# Binder mutations at the surface of a Wenzhouxiangella thioredoxin family protein

The site studied here, on a thioredoxin family protein from Wenzhouxiangella, posed a problem of mixed chemistry. Its helices, strands and loops placed leucine and methionine among charged and polar residues, so a binder had to bury nonpolar surface without leaving polar groups stripped of water and unpaired. The binder was a helical miniprotein of 63 residues.

Target sequence, possibly one domain of the protein: MLRKKFPLILILVALTWSCASASDEPEPLDTMTMHVFMSETCPHCRAQKPFLASLDASNPELEILHLEVMTTREHHELLRNMAGLHGVQPGSVPMIFFGGRVWTGDSRQIRREIADHVEDCLNGGCPL

Starting binder: QNEMMEKMRLQMGQAKNLEDLKKRVEELLKEFDKYSPEEKKKNAEHYKLFMEFYEVLKKELAQ

Predicted structure:
Amino acid sequence: MLRKKFPLILILVALTWSCASASDEPEPLDTMTMHVFMSETCPHCRAQKPFLASLDASNPELEILHLEVMTTREHHELLRNMAGLHGVQPGSVPMIFFGGRVWTGDSRQIRREIADHVEDCLNGGCPL
Amino acid sequence: QNEMMEKMRLQMGQAKNLEDLKKRVEELLKEFDKYSPEEKKKNAEHYKLFMEFYEVLKKELAQ
Repeated sequence: MLRKKFPLILILVALTWSCASASDEPEPLDTMTMHVFMSETCPHCRAQKPFLASLDASNPELEILHLEVMTTREHHELLRNMAGLHGVQPGSVPMIFFGGRVWTGDSRQIRREIADHVEDCLNGGCPL
Repeated sequence: QNEMMEKMRLQMGQAKNLEDLKKRVEELLKEFDKYSPEEKKKNAEHYKLFMEFYEVLKKELAQ
């Protein structure tokens, strides 16, 4: 057993210092990814960009991936699979997946819901 | 409400990025491989969906 030879104290100290030392390694920030499926020809997608840029700037722990679905087959396949896993049909763009939730379209209410869920996920855990 | 789908939604809500999600999906698939034949039959469509998702994730990450 290792408990008398340093390792138990080092394991407990290393566990607490691994939480702190995890920030010492050259690891990226602990981020959560938002998947934004969009099209360059979509006016609602274009209108949504300033909101998403503001959300990104305000939340350094958030990573926003913009996934163009008209020109990239793999992004369209990912959209279909993510929608299916959320129990929804792939709809028109923009379609946003984050923290176990999905939003289709753009509106004041949708933006408010997205911002609230981002805040919840990044500050205490994602309610489902 | 299906238990496999609920577990997958939990993993998607907790995953930090696509690599983390691929790992979580892989672990769920290993867990589901241990189901009884009756449970596997009940969940065959969901299992197929998760396998397809895993393949899509691998394709995305290979780029």

All structures and outcomes below were computed by structure prediction, and none was measured in a laboratory. In each round, mutations were made in the best design so far, called the reference, and the variant was compared with it. The starting binder, which served as the first reference, had no reliable predicted position on the target.

Round 1. With lysine in place of Arg9 and tyrosine in place of Asn17, the predicted affinity of the binder fell. The first mutation kept a positive charge in helix 1, and the second put an aromatic ring in a loop. Neither design docked convincingly, so no contact explained the decline, and the starting binder remained the reference.

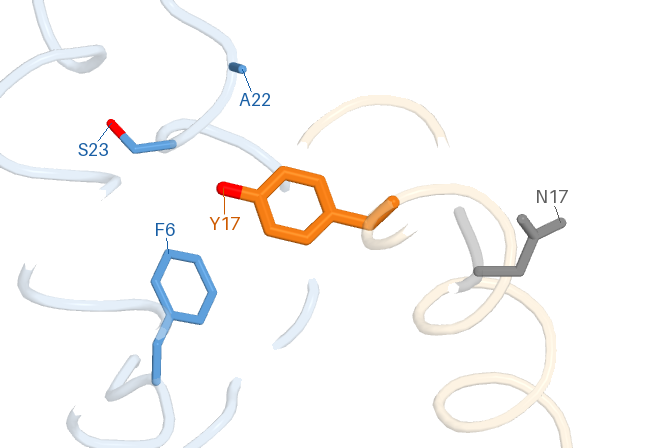
Tyrosine in place of Asn17 with target Phe6, Ala22 and Ser23, the old binder laid onto the new pose; in all close-ups the old side chain is gray, the new one orange and target residues blue. These views use one predicted model apiece and draw its polar contacts as dashes; a bond that most other predictions lack is treated as absent in the text.

Round 2. Lysine in place of Gln63 was predicted to leave binding essentially unchanged. The new side chain, at the binder's C-terminus, only grazed target Thr72 and His75. Such glancing contact from a chain end probably offered little, and the mutation was not kept.

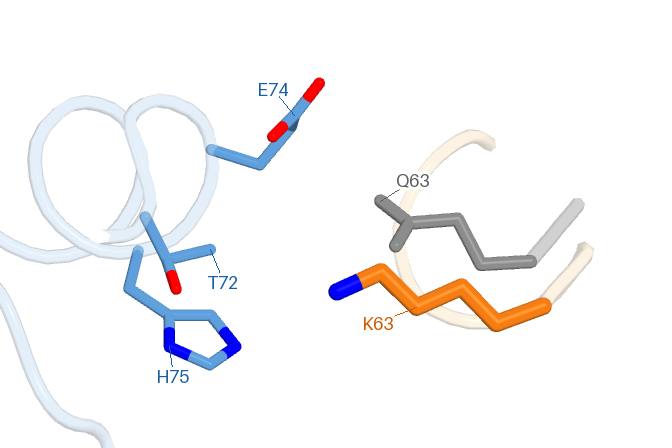
Lysine in place of Gln63, with target Thr72, Glu74 and His75.

Round 3. With tryptophan in place of Met12, modelled binding came out weaker than for the reference. A flexible side chain in helix 1 had become a broad, rigid ring system. The binder still lacked a dependable pose, so the cause was unclear, and methionine stayed.

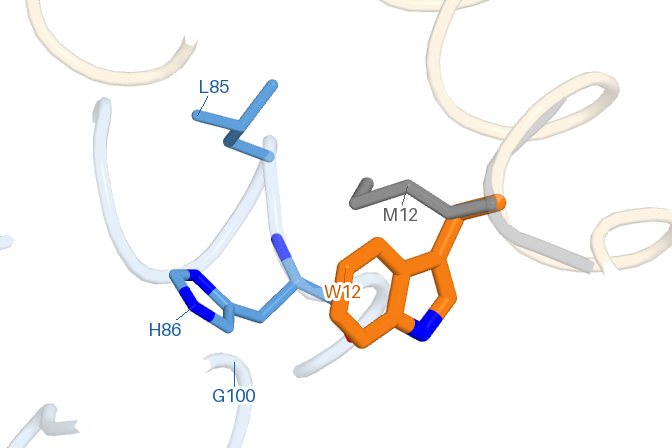
Tryptophan in place of Met12 with target Leu85, His86 and Gly100, the old binder laid onto the new pose.

Round 4. Here alanine in place of Leu18 lowered predicted binding. The mutation removed most of a nonpolar side chain at the start of helix 2. That may have cost useful packing surface, although neither design was placed well enough to show it. Leucine was retained.

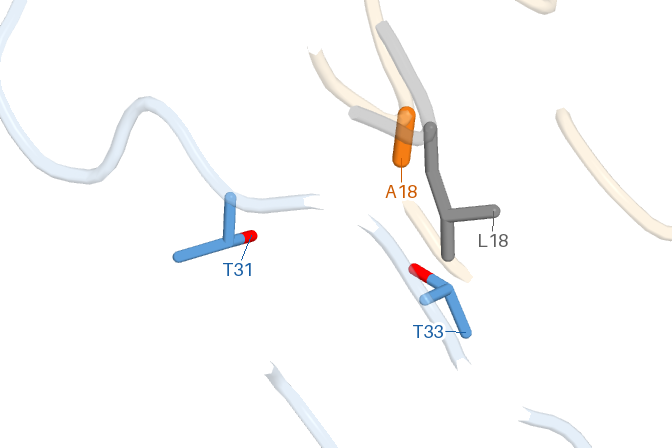
Alanine in place of Leu18 with target Thr31 and Thr33, the old binder laid onto the new pose.

Round 5. The binder with lysine in place of both Arg9 and Glu52 was expected to bind less avidly than the reference. The pair conserved the charge in helix 1 and reversed one in helix 3, without yielding a trustworthy pose. Lys9 had now appeared in two rejected variants, but never alone, so its own effect was unknown.

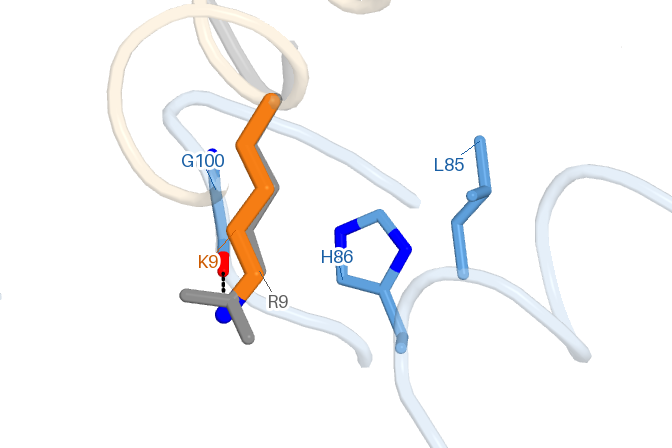
Lysine in place of Arg9 with target Leu85, His86 and Gly100, the old binder laid onto the new pose.

Round 6. With arginine in place of Leu49 and tyrosine in place of Lys59, computed affinity fell. Helix 3 gained a charge at a nonpolar position and lost another farther along. The binder's placement stayed uncertain, leaving no contacts to interpret, and both mutations were discarded.

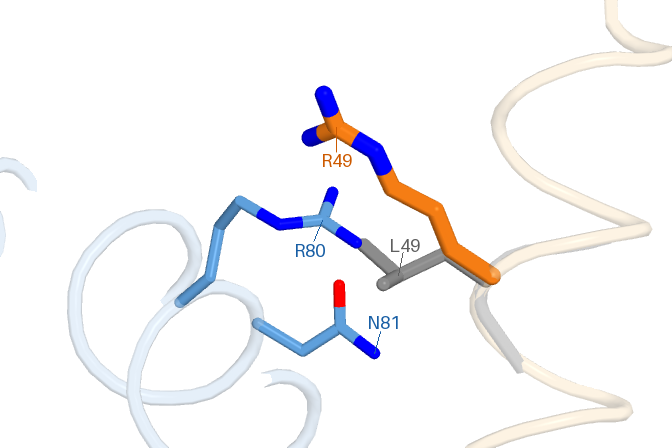
Arginine in place of Leu49 with target Arg80 and Asn81, the old binder laid onto the new pose.

Round 7. Glutamine in place of Met12 was predicted to weaken binding. Glutamine is about as long as methionine but ends in a polar amide. No reliable pose emerged. Since tryptophan had also fared worse, this helix 1 position seemed to suit a side chain that was both nonpolar and flexible, and methionine was kept.

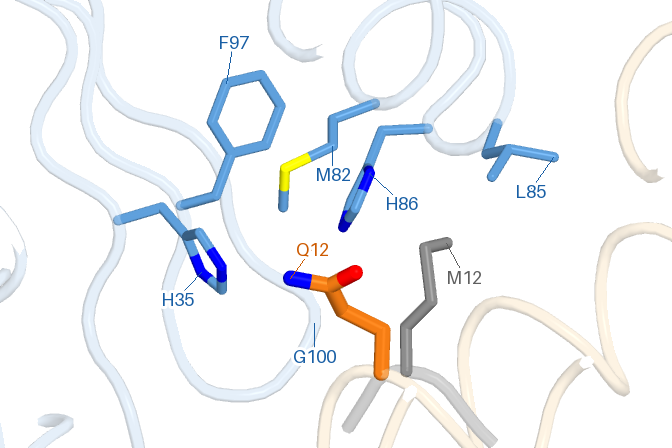
Glutamine in place of Met12, with target His35, Met82, Leu85, His86, Phe97 and Gly100.

Round 8. With asparagine in place of Leu10, modelled binding came out about equal to that of the reference. The binder remained without a settled pose. Its indifference to a polar residue suggested that this leucine in helix 1 had contributed little, and the reference was unchanged.

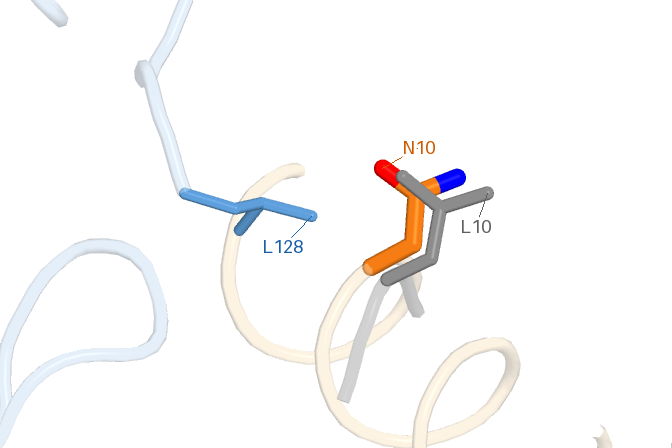
Asparagine in place of Leu10, with target Leu128.

Round 9. Here phenylalanine in place of both Arg9 and Leu10 raised predicted binding, and the variant became the reference. The binder now took a defined position, with Phe9 of helix 1 resting on target Leu85, His86 and Gly100, while Phe10 made no consistent contact. A flat, uncharged ring plausibly suited this patch better than arginine, since it could cover leucine and histidine and lie close to a glycine backbone. The contacts pointed to Phe9, although neither mutation was tested alone.

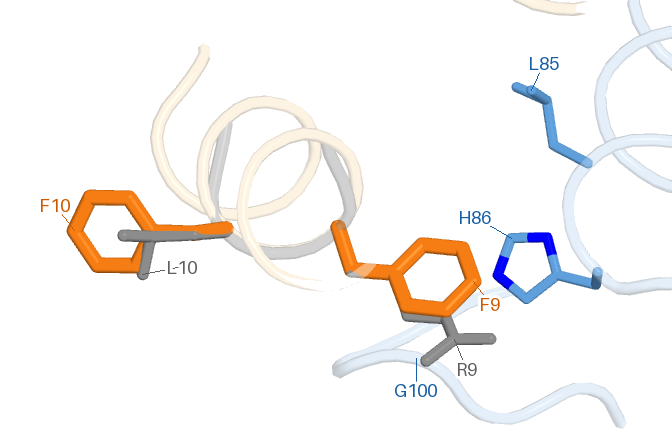
Phenylalanine in place of Arg9 and Leu10 with target Leu85, His86 and Gly100, the old binder laid onto the new pose.

Round 10. The binder with leucine in place of Phe9 and glutamate in place of Gln63 was expected to bind far less avidly, and it was set aside. The defined pose vanished, along with the packing of Phe9 on target Leu85, His86 and Gly100. Because binder Gln63 had made no steady contact, the likelier cause was that leucine, though nonpolar, could not replace the ring's flat face. The added charge may also have contributed.

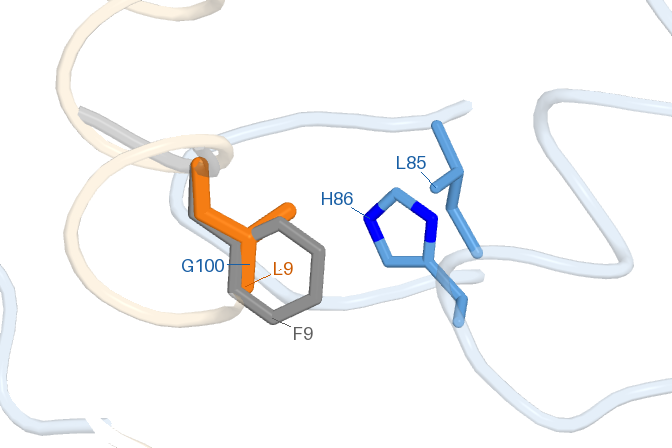
Leucine in place of Phe9 with target Leu85, His86 and Gly100, the variant laid onto the earlier design's pose.

Round 11. With histidine in place of Leu21 and valine in place of Lys59, predicted affinity fell sharply. In the reference, Leu21 of helix 2 had only brushed target His35, and Lys59 of helix 3 had lain at the fringe of target Glu74 and Glu77. These slight contacts did not explain why the variant no longer docked reliably. A polar ring might have disturbed the binder's core, or valine might have destabilized its helix. Neither mutation was kept.

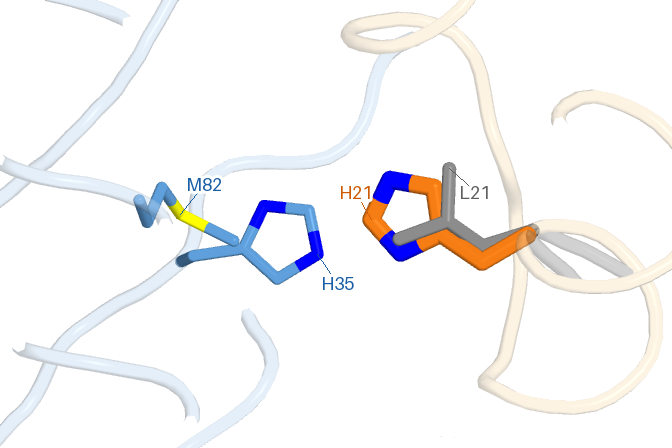
Histidine in place of Leu21 with target His35 and Met82, the variant laid onto the earlier design's pose.

Round 12. Histidine in place of Phe53, together with tyrosine in place of Gln63, was predicted to weaken binding greatly. Phe53 of helix 3 had packed against target Leu78, Met82 and Leu85, whereas the binder's terminal glutamine had no lasting partner. The rejected variant had no dependable pose. A smaller, more polar ring was probably a poor match for this nonpolar helical face, although its effect was not isolated.

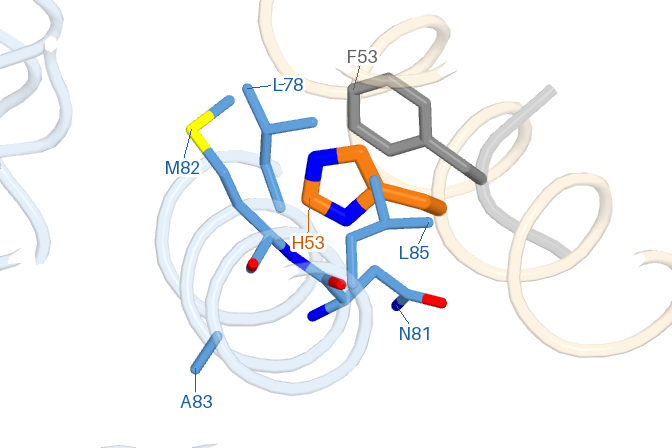
Histidine in place of Phe53 with target Leu78, Asn81, Met82, Ala83 and Leu85, the variant laid onto the earlier design's pose.

Round 13. With leucine in place of Phe53 and arginine in place of Lys59, modelled binding came out much weaker, and the reference stood. The pose over target Leu78, Met82 and Leu85 was again lost. Arginine preserved the charge of a binder residue that had scarcely reached target Glu74 and Glu77, so suspicion fell mainly on Leu53. Together with the histidine variant, this suggested a need for both size and nonpolar character.

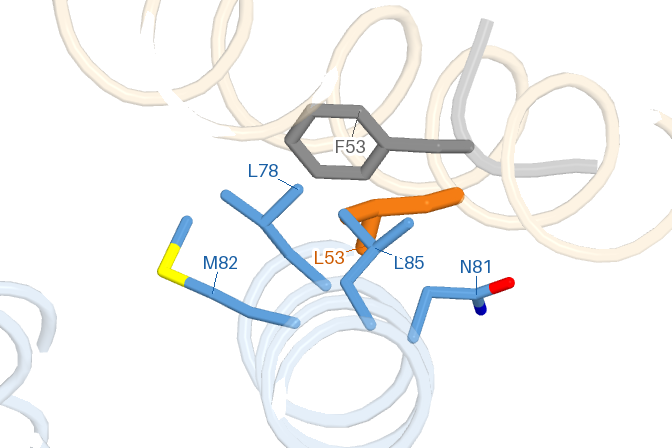
Leucine in place of Phe53 with target Leu78, Asn81, Met82 and Leu85, the variant laid onto the earlier design's pose.

Round 14. Here tyrosine in place of Phe9 and arginine in place of Glu60 lowered predicted binding severely, and neither was adopted. Glu60 of helix 3 had hydrogen-bonded to target His75 and pressed against target Glu74 despite their like charges. Arginine might have relieved that repulsion, yet no reliable pose survived. The tyrosine hydroxyl may have fitted poorly against target Leu85, His86 and Gly100, or the lost hydrogen bond may have mattered; the pairing left this unresolved.

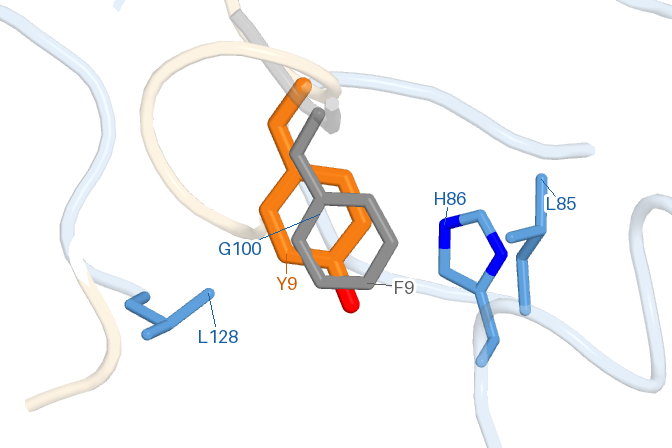
Tyrosine in place of Phe9, with target Leu85, His86, Gly100 and Leu128.

Round 15. The binder with serine in place of Asn17 was expected to bind more avidly, and it became the reference. Asparagine had lightly touched target Leu65, and serine made no steady contact, so the contacts did not account for the gain. Serine often caps the beginning of a helix, and from this loop position it may have steadied helix 2.

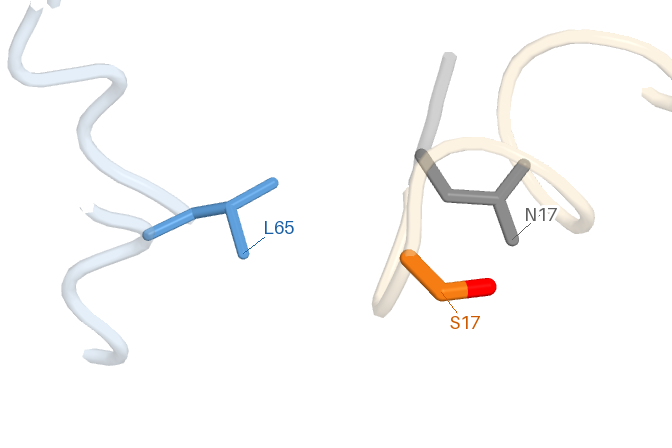
Serine in place of Asn17, with target Leu65.

Round 16. With phenylalanine in place of Met12 and lysine in place of Leu18, computed affinity dropped steeply and the variant was rejected. Binder Met12 had lain against target Met82, Leu85 and His86, and binder Leu18 against target Leu65, Leu67 and Leu78. The variant could not be placed with confidence. A rigid ring may have crowded the first patch, and a charge would be costly to bury in the second. Both readings agreed with the earlier single mutations at these positions.

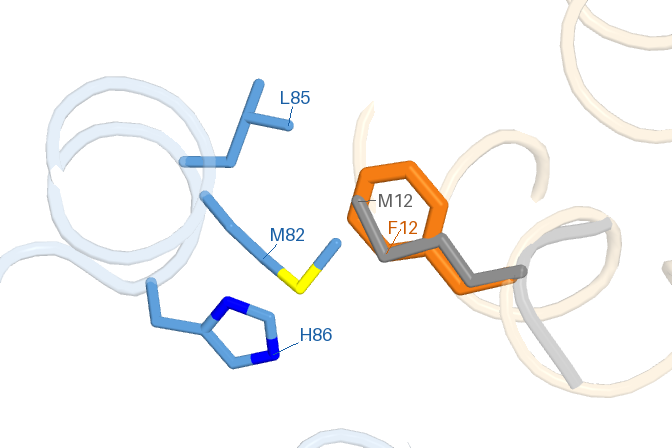
Phenylalanine in place of Met12 with target Met82, Leu85 and His86, the variant laid onto the earlier design's pose.

Round 17. Arginine in place of Phe9, with glutamate in place of Met51, was predicted to weaken binding greatly. Phe9 had covered target His86 and Gly100, and restoring the original arginine coincided with loss of the pose. Met51 of helix 3 had no regular contact with the target, although a charge there could have affected the binder's fold. The reference was retained.

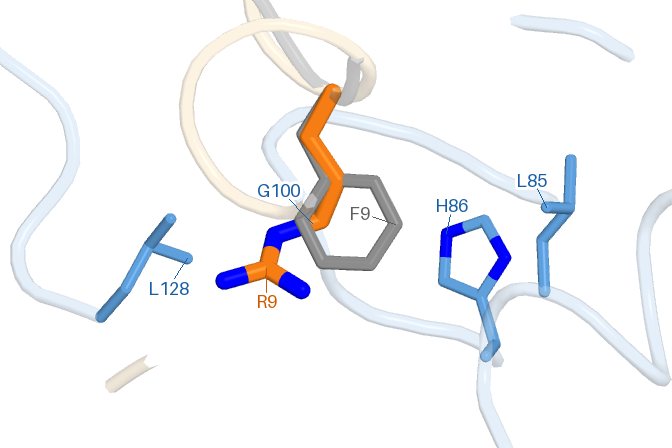
Arginine in place of Phe9 with target Leu85, His86, Gly100 and Leu128, the variant laid onto the earlier design's pose.

Round 18. With arginine in place of Phe9 and phenylalanine in place of Met12, modelled binding came out far weaker, and both were discarded. These neighbours on one face of helix 1 had together covered target Met82, Leu85, His86 and Gly100, and the variant had no convincing pose. Moving the ring one turn along the helix apparently did not compensate for its removal from binder position 9.

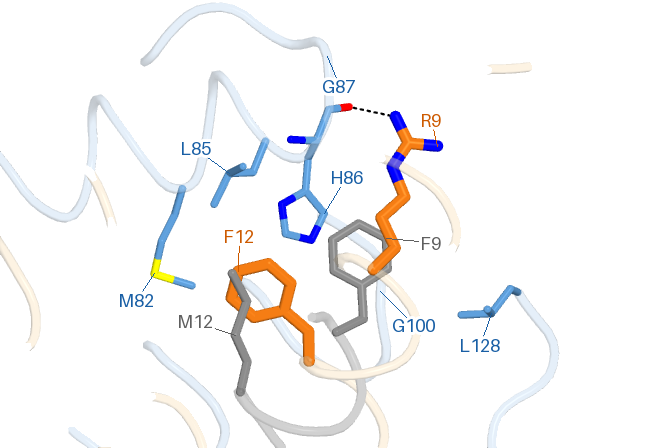
Phenylalanine in place of Met12 and arginine in place of Phe9, with target Met82, Leu85, His86, Gly87, Gly100 and Leu128.

Round 19. Here tyrosine in place of both Phe10 and Glu52 raised predicted binding, and both mutations were kept. Neither tyrosine held a steady contact, and Glu52 of helix 3 had only skimmed target Asn81. The pose shifted, however. New hydrogen bonds joined the backbone of binder Gly13 to target Thr33, binder Gln14 to the backbone of target Thr31, and the backbone of binder Ala15 to target His35. Ala15 gave up its bond to Thr33, while binder Met5 and Leu18 left target Leu85 and Leu65, respectively. The gain was therefore probably indirect, and could not be assigned to either tyrosine.

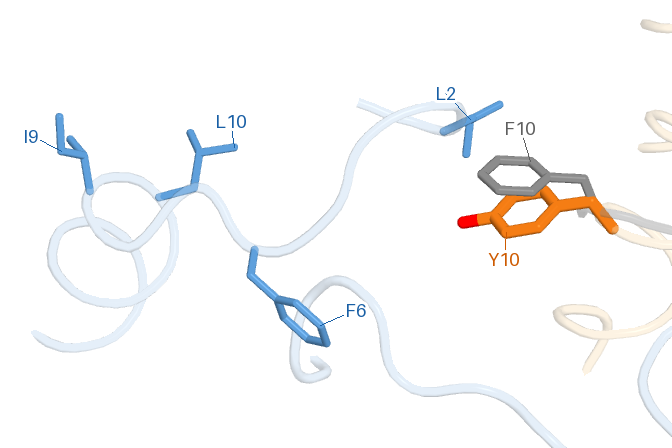
Tyrosine in place of Phe10, with target Leu2, Phe6, Ile9 and Leu10.

The design from round 19 was the best overall, carrying Phe9, Tyr10, Ser17 and Tyr52. It was predicted to bind far better than the starting binder, and its interface was modelled with confidence.

Final binder: QNEMMEKMFYQMGQAKSLEDLKKRVEELLKEFDKYSPEEKKKNAEHYKLFMYFYEVLKKELAQ

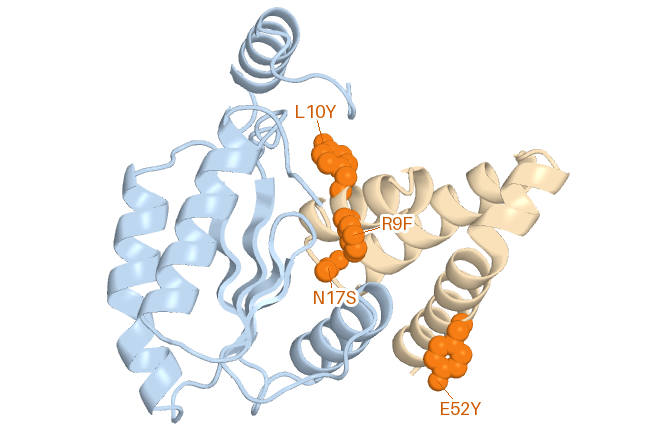
The whole final complex, with the target pale blue, the binder pale orange and side chains that differ from the start as orange spheres.

Taken together, the predictions favored nonpolar cover around target Leu85, which was contacted by binder Met12, Leu21, Leu49, Phe50 and Phe53. They favored phenylalanine at binder position 9, against target His86, Gly100 and Leu128, and flexible methionine at position 12, against Leu85 and His86. Binder position 18 suited leucine, packed on target Glu74, Glu77 and Leu78, and position 53 suited phenylalanine, packed on target Asn81, Gly84 and Leu85.

The favored model surrounded this packing with polar contacts. Binder Gly13 to Ala15 hydrogen-bonded to target Thr31, Thr33 and His35, largely through backbone groups, and binder Lys16 formed a salt bridge with target Glu63. Binder Glu60 paired with target Arg80 and Asn81, despite lying near the like-charged Glu77. Serine at binder position 17 and the tyrosine pair at 10 and 52 were preferred without steady contacts of their own.

The predictions argued against tryptophan or glutamine at binder position 12 and alanine at position 18. On the less direct evidence of paired mutations, they also disfavored leucine, tyrosine or arginine at 9, phenylalanine at 12, lysine at 18, histidine at 21, arginine at 49 or 60, and histidine or leucine at 53. What they favored at this site was closely fitted, uncharged side chains at the centre, with charges and hydrogen bonds at the rim.